A minibinder against hydroxymethyldihydropteridine pyrophosphokinase

The surface covered by the binder was built largely from loops, with neighbouring strands and helices, and mixed aromatic side chains with acidic and basic ones. It belonged to 2-amino-4-hydroxy-6-hydroxymethyldihydropteridine pyrophosphokinase from Rhodobacterales, an enzyme of folate biosynthesis. All structures and binding effects described here came from computation, not experiment.

Target sequence: MFFDKSHLVALGGNMPSAKGESVETLRAALDRIASSGCELLAVSRFYRTPCFPPGAGPDYVNAAARIACDAAPEAVLNLLHRVEAEFGRERVKRWGQRTLDLDLIGAGDAVLPDAATYQAWHDLAPDAQQSEAPDRLILPHPRMHERAFVLVPLADVAPEWRHPVLGRTVVEMRDALPDDALSEVVAL

Starting binder, 64 residues in four helices: MKRSDYYSSRDYKAIEELETYKGDPEKLLDRYGIESSQDFNQLYRAAYEEGNTEAYNKLKELLQ

Folding the sequences together gives this model.
């Protein structure tokens, strides 16, 4: 059986860049990914989601893409980090507003680094290595199934992608979220 | 029924642990997979809506 080796990417940001406002910034990031030897197989609509507290900063723009790269997931993640850096990911504060965040969400049925390690991070096993941040790629993204701002755009490009650990499709995971959370993700 | 289904049980676990956590809050956030600023923003909102003043204030200090 041949499996599609496509990668799922989430995009977000709430600060302008040299390329323009957040929609233009995300579009430029997609173009940059495409110029790096990846193919954009599908690109979602753009969505607006709220920034808390109201009025503290611009609302976020979110999107998702399904891309084909002849590269291992770790190499794709490294590409995403380089694209972020090119868009002036300026760090006055670690947790402030962002020009661009790119997340690798999934790659086919890959479970990285391995099933047991993935399950431990997914379950948040308490304090197993509390001084160690993960220095390895955890894939699928351990929070993707909990995020309306990821799942709503992702359903535009990969509705039938099945989470290899949870056994649920993107649409099923999206529809499991509360209506209030889903209603905050507004198509532009 | 959970208090609110808006936010994941992982967000609520992070907030509960953060309330009494004596270590570096940044390391706790890393352990819960809080990587993007939007992830942080959602956690920050959850702490506010939960009424967990201690966790909220710890997160607010990281923004400053």
């Amino acid at each position: 059986m041949f499996f599609d080796k496509s990668h799922l990417v989430a995009l977000g940001g709430n600060m302008p860049s040299a390329k323009g406002e957040s929609v233009e910034t995300l579009r430029a990031a997609l173009d940059r990914i495409a110029s790096s030897g990846c193919e954009l197989l599908a690109v979602s609509r753009f969505y607006r989601t709220p920034c808390f507290p109201p009025g503290a900063g611009p609302d976020y723009v979110n999107a998702a893409a399904r891309i084909a790269c002849d590269a291992a997931p770790e190499a794709v993640l490294n590409l995403l980090h380089r694209v972020e850096a090119e868009f002036g990911r300026e760090r006055v504060k670690r947790w402030g507003q962002r020009t661009l965040d790119l997340d690798l969400i999934g790659a086919g049925d890959a479970v990285l680094p391995d099933a047991a390690t993935y399950q431990a991070w997914h379950d948040l096993a308490p304090d197993a290595q509390q001084s160690e941040a993960p220095d390895r790629l955890i894939l699928p993204h351990p929070r993707m199934h909990e995020r309306a701002f990821v799942l709503v755009p992702l359903a535009d490009v990969a509705p039938e992608w099945r989470h290899p650990v949870l056994g649920r499709t993107v649409v099923e995971m999206r529809d499991a979220l509360p209506d209030d959370a889903l209603s905050e993700v507004v198509a532009l | 029924m959970k208090r609110s289904d808006y936010y994941s049980s992982r967000d609520y676990k992070a907030i509960e642990e953060l309330e009494t956590y004596k270590g570096d809050p940044e390391k706790l956030l890393d352990r819960y997979g809080i990587e993007s600023s939007q992830d942080f923003n959602q956690l920050y909102r959850a702490a506010y809506e939960e009424g967990n003043t201690e966790a909220y204030n710890k997160l607010k200090e990281l923004l400053q």

Each design was made from the best so far, the incumbent, and compared with it. Substitutions always refer to the binder.

Design 1. With Arg10→Glu, predicted binding moved neither up nor down. Arg10, in helix 1, had formed a salt bridge with target Glu146 and hydrogen bonds to the backbone of target Trp121 and His122, but lay near the like-charged target Arg143. Glutamate gave up those bonds while touching Arg143 and making a backbone hydrogen bond to Glu146. Relief of repulsion may have offset the losses. The starting binder remained the incumbent.

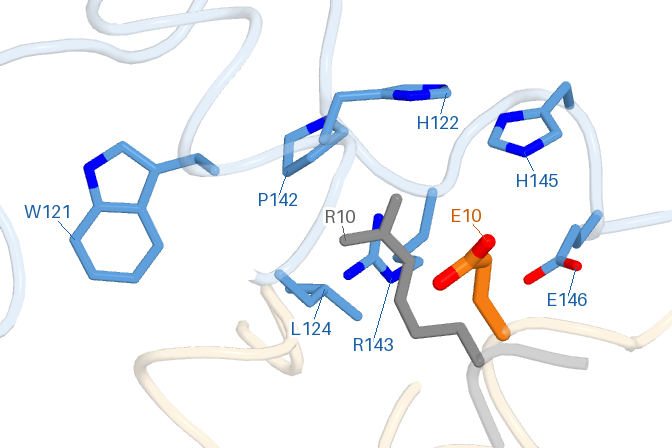
Arg10→Glu near target His122, Arg143 and Glu146, with the old side chain gray, the new one orange and target residues blue. Dashes in these pictures mark polar contacts in a single prediction; a bond that most other predictions lack is treated as absent in the text.

Design 2. Grafting Ser37→Ala/Tyr44→Leu onto the incumbent left its modelled grip about the same. Both positions lay in helix 3. Alanine lost the serine's side-chain hydrogen bond to target Asp101 but kept the backbone one, while leucine rested against target Phe52 as tyrosine had. Neither hydroxyl appeared essential, although opposing effects could have cancelled. The pair was not kept.

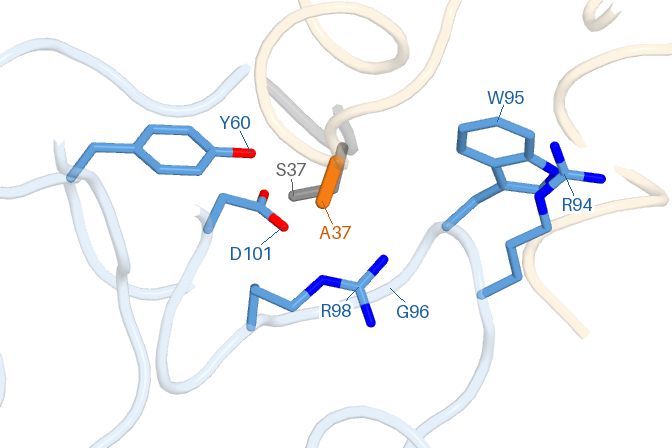
Ser37→Ala with target Tyr60, Arg98 and Asp101.

Design 3. Glu26→Phe was predicted to leave the interaction much as it was. Glu26, in helix 2, had made a salt bridge with target Arg94 and a hydrogen bond to target Trp95. Phenylalanine simply lay against both, apparently an even exchange of polar bonds for nonpolar contact. The incumbent stood.

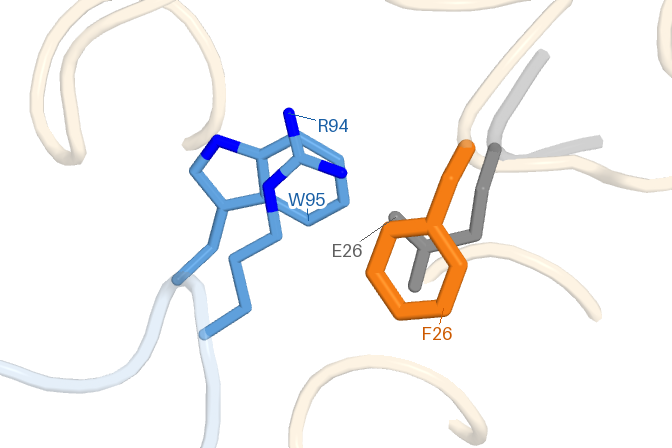
Glu26→Phe beside target Arg94 and Trp95.

Design 4. Next came Ser37→Glu, which made no clear difference to computed binding. The longer side chain lost serine's bond to target Asp101 but reached target Gly96 and Tyr60, hydrogen-bonding to the latter. The backbone bond to Asp101 persisted, suggesting that the main chain mattered more here than the side chain. Serine was retained.

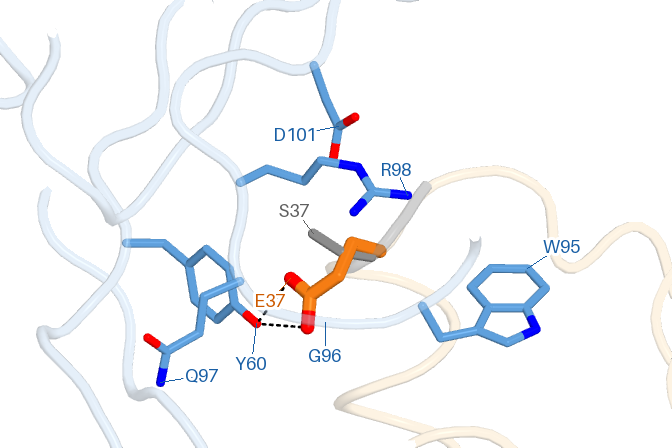
Ser37→Glu among target Tyr60, Gly96, Arg98 and Asp101.

Design 5. For Gln38→Glu, the predicted verdict was an impaired binder. Gln38, in helix 3, had hydrogen-bonded to target Thr49 and Asn62 while lying against target Tyr60 and Phe149. Glutamate, almost the same shape, lost the Thr49 bond and brought negative charge close to target Asp101, which also lost its bond to the side chain of binder Ser37. The site probably suited a neutral amide, which can donate hydrogen bonds as well as accept them. Glutamine stayed.

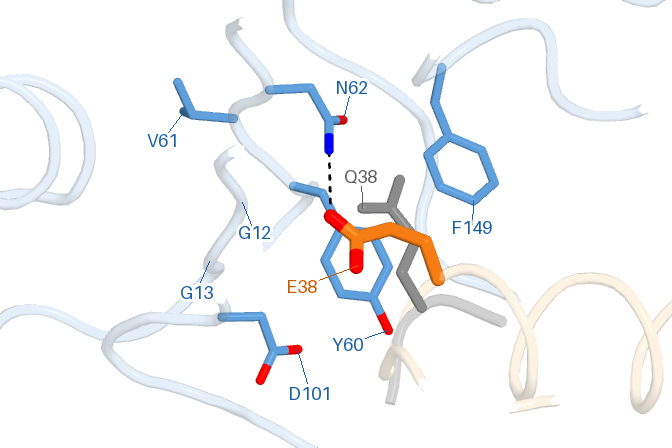
Gln38→Glu with target Tyr60, Asn62, Asp101 and Phe149.

Design 6. After Glu26→Asn, modelled binding moved upward. Asparagine gave up the salt bridge but still touched target Arg94 and, unlike phenylalanine, kept the hydrogen bond to target Trp95. Elsewhere, binder Arg31 engaged target Gln129, and binder Asp11 paired with target Arg147. A compact, neutral hydrogen-bonding group may have fitted best, but the contacts did not settle the cause, since similar distant gains had appeared in design 2 without benefit. This became the incumbent.

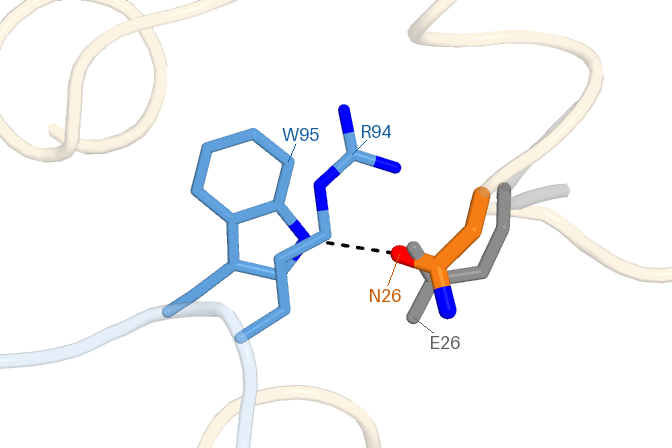
Glu26→Asn beside target Arg94 and Trp95.

Design 7. Introducing Tyr6→Lys/Gln42→Ile improved the predicted grip. In the binder's N-terminal loop, lysine replaced tyrosine's hydrogen bond to target Glu184 with a salt bridge. In helix 3, isoleucine kept glutamine's contact with target Phe149 and added one with target Arg147. Charge pairing and nonpolar burial were both plausible contributors, but neither substitution was tried alone. Both were carried forward.

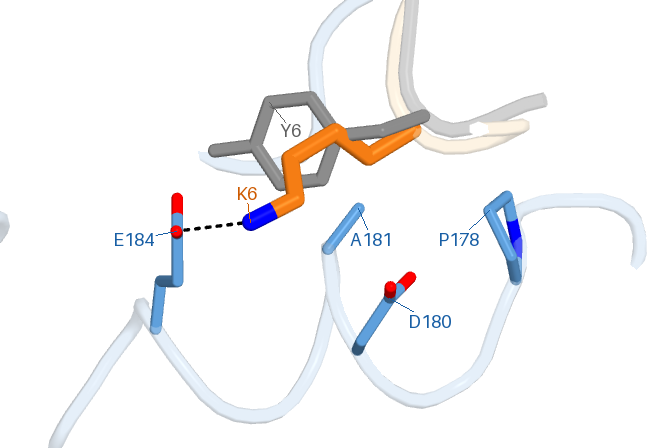
Tyr6→Lys near target Asp180, Ala181 and Glu184.

Design 8. Phe40→Leu left the computed interaction essentially alone. Old and new side chains both leaned from helix 3 onto target Trp95, so an aliphatic group seemed to serve as well as a ring. The incumbent kept phenylalanine.

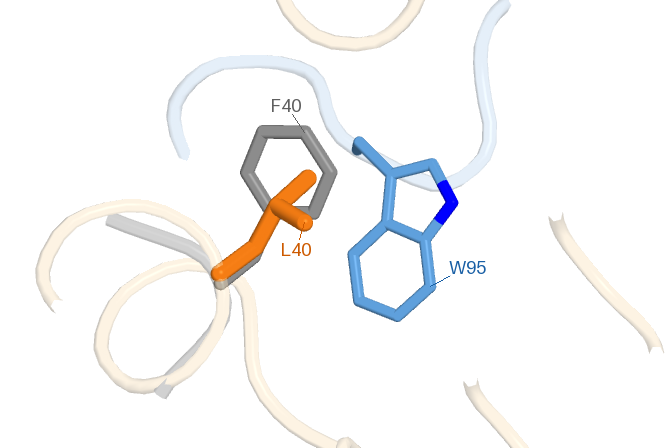
Phe40→Leu against target Trp95.

Design 9. The substitution Glu35→Trp was predicted to help binding. In the loop between helices 2 and 3, Glu35 had hydrogen-bonded to target His141 but sat near the like-charged target Asp103. Tryptophan spread over target Trp121, Arg136, Ile138 and Pro142, and made a backbone hydrogen bond to Arg136. The gain probably combined removal of repulsion with burial of a broad ring. The design became the incumbent.

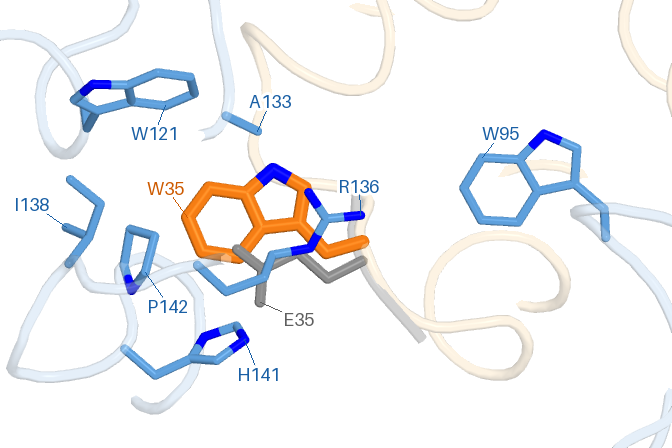
Glu35→Trp among target Trp121, Arg136, Ile138, His141 and Pro142.

Design 10. The Trp35→Asp variant was modelled as a poorer binder. Aspartate abandoned the surface that tryptophan had covered and reproduced the glutamate's situation, bonded to target His141 and close to target Asp103. That hydrogen bond apparently could not pay for lost packing and renewed repulsion. Tryptophan stayed.

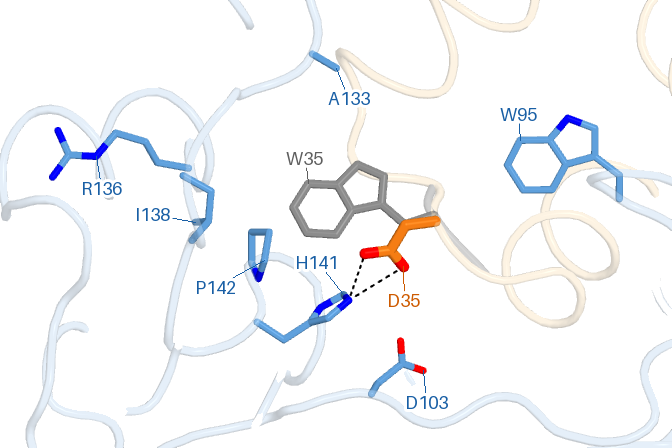
Trp35→Asp with target Asp103, Arg136, Ile138, His141 and Pro142.

Design 11. With Ser37→Ala, now on its own, predicted binding held about level. Alanine lacked the hydroxyl that had bonded to target Asp101, but engaged that residue through the backbone and touched target Arg98. This supported the view that the side chain was replaceable. The incumbent was unchanged.

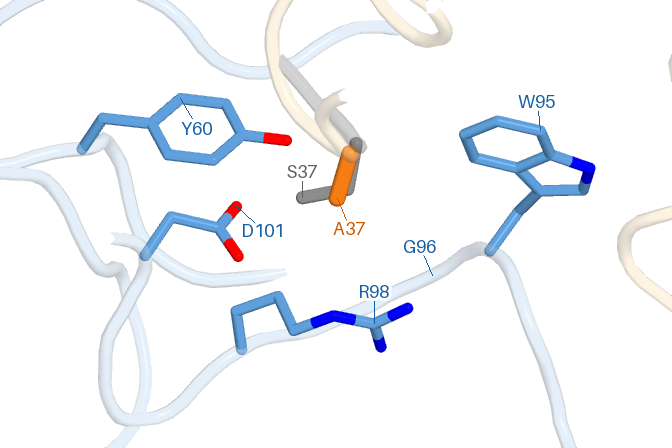
Ser37→Ala near target Gly96, Arg98 and Asp101.

Design 12. Placing Gly33→His on the incumbent tightened its modelled grip. Glycine, in the same loop as Trp35, had only grazed target His141 and Arg143. Histidine settled against target Trp121, Ile138, Pro142 and Arg143, taking over the Trp121 contact from binder Trp35. Its ring probably filled space that glycine had left empty. This became the incumbent.

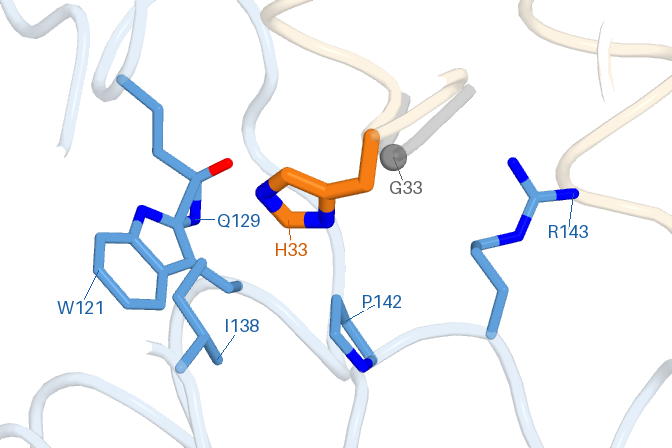
Gly33→His among target Trp121, Ile138, Pro142 and Arg143.

Design 13. Asn41→Ser weakened the predicted interaction. Asn41, in helix 3, had hydrogen-bonded to the backbone of target Phe52 while nestling against that residue and target Tyr60. Serine preserved the bond but not the packing, which suggested that the position needed enough bulk to reach its aromatic neighbours. Asparagine was retained.

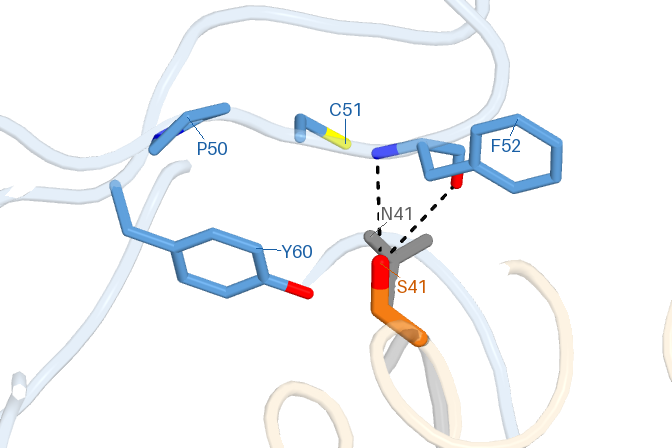
Asn41→Ser beside target Phe52 and Tyr60.

Design 14. Then came Arg10→Lys, with little effect on computed binding. Lysine kept the hydrogen bond to the backbone of target His122 and still lay near target Arg143, but lost the bond to target Pro142 and the salt bridge with target Glu146. As with glutamate, shedding arginine's polar contacts seemed to cost little. Arginine stayed.

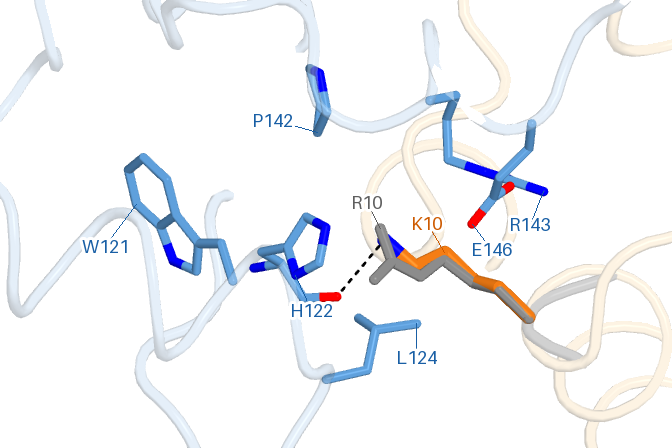
Arg10→Lys with target His122, Pro142, Arg143 and Glu146.

Design 15. For Leu29→Gln, the prediction was a severely impaired binder. Leu29, in helix 2, had pressed against target Trp95, which glutamine scarcely reached. Binder Asp30 also lost its salt bridge with target Arg94, and binder His33 its contact with target Ile138. A polar amide probably disrupted the hydrophobic cradle around Trp95, formed with binder Ile34, Phe40, Leu62 and Leu63. Leucine was kept.

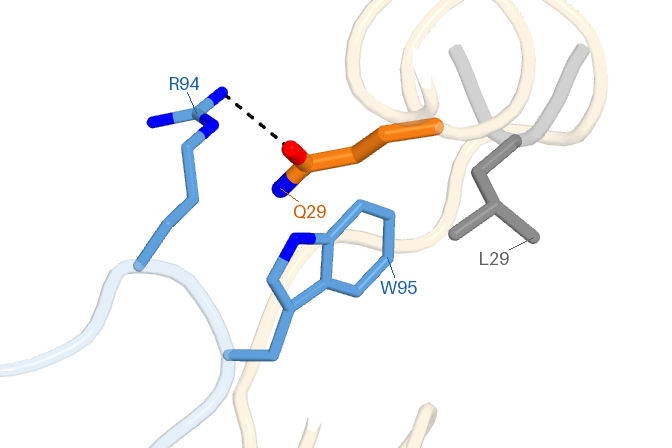
Leu29→Gln beside target Arg94 and Trp95.

The best overall was design 12, carrying Tyr6→Lys/Glu26→Asn/Gly33→His/Trp35 in place of Glu35/Gln42→Ile. It was predicted to bind far better than the starting binder, with a confidently modelled interface.

Final sequence: MKRSDKYSSRDYKAIEELETYKGDPNKLLDRYHIWSSQDFNILYRAAYEEGNTEAYNKLKELLQ

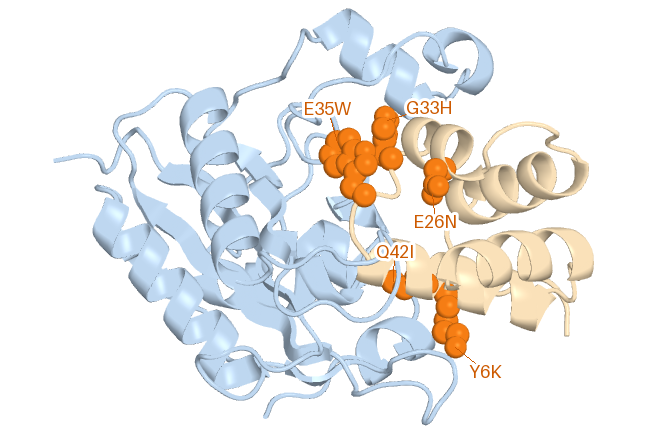
The whole final complex, with the target pale blue, the binder pale orange and side chains that differ from the start as orange spheres.

The predictions favored a hydrophobic enclosure for target Trp95, with leucine at binder position 29, phenylalanine or leucine at 40, and asparagine hydrogen-bonding from 26. They favored rings at binder positions 33 and 35, histidine and tryptophan, over the target patch around Trp121, Ile138 and Pro142. In helix 3, they favored the neutral amides of Gln38 and Asn41, which combined hydrogen bonding with contact against the target's aromatic residues. Binder Lys6 and Ile42 were favored as a pair, while positions 10 and 37 tolerated the alternatives tried. The things to avoid, by these predictions, were a polar side chain at binder position 29, a shortened one at 41, and acids at 35 or 38, next to the target's Asp103 and Asp101.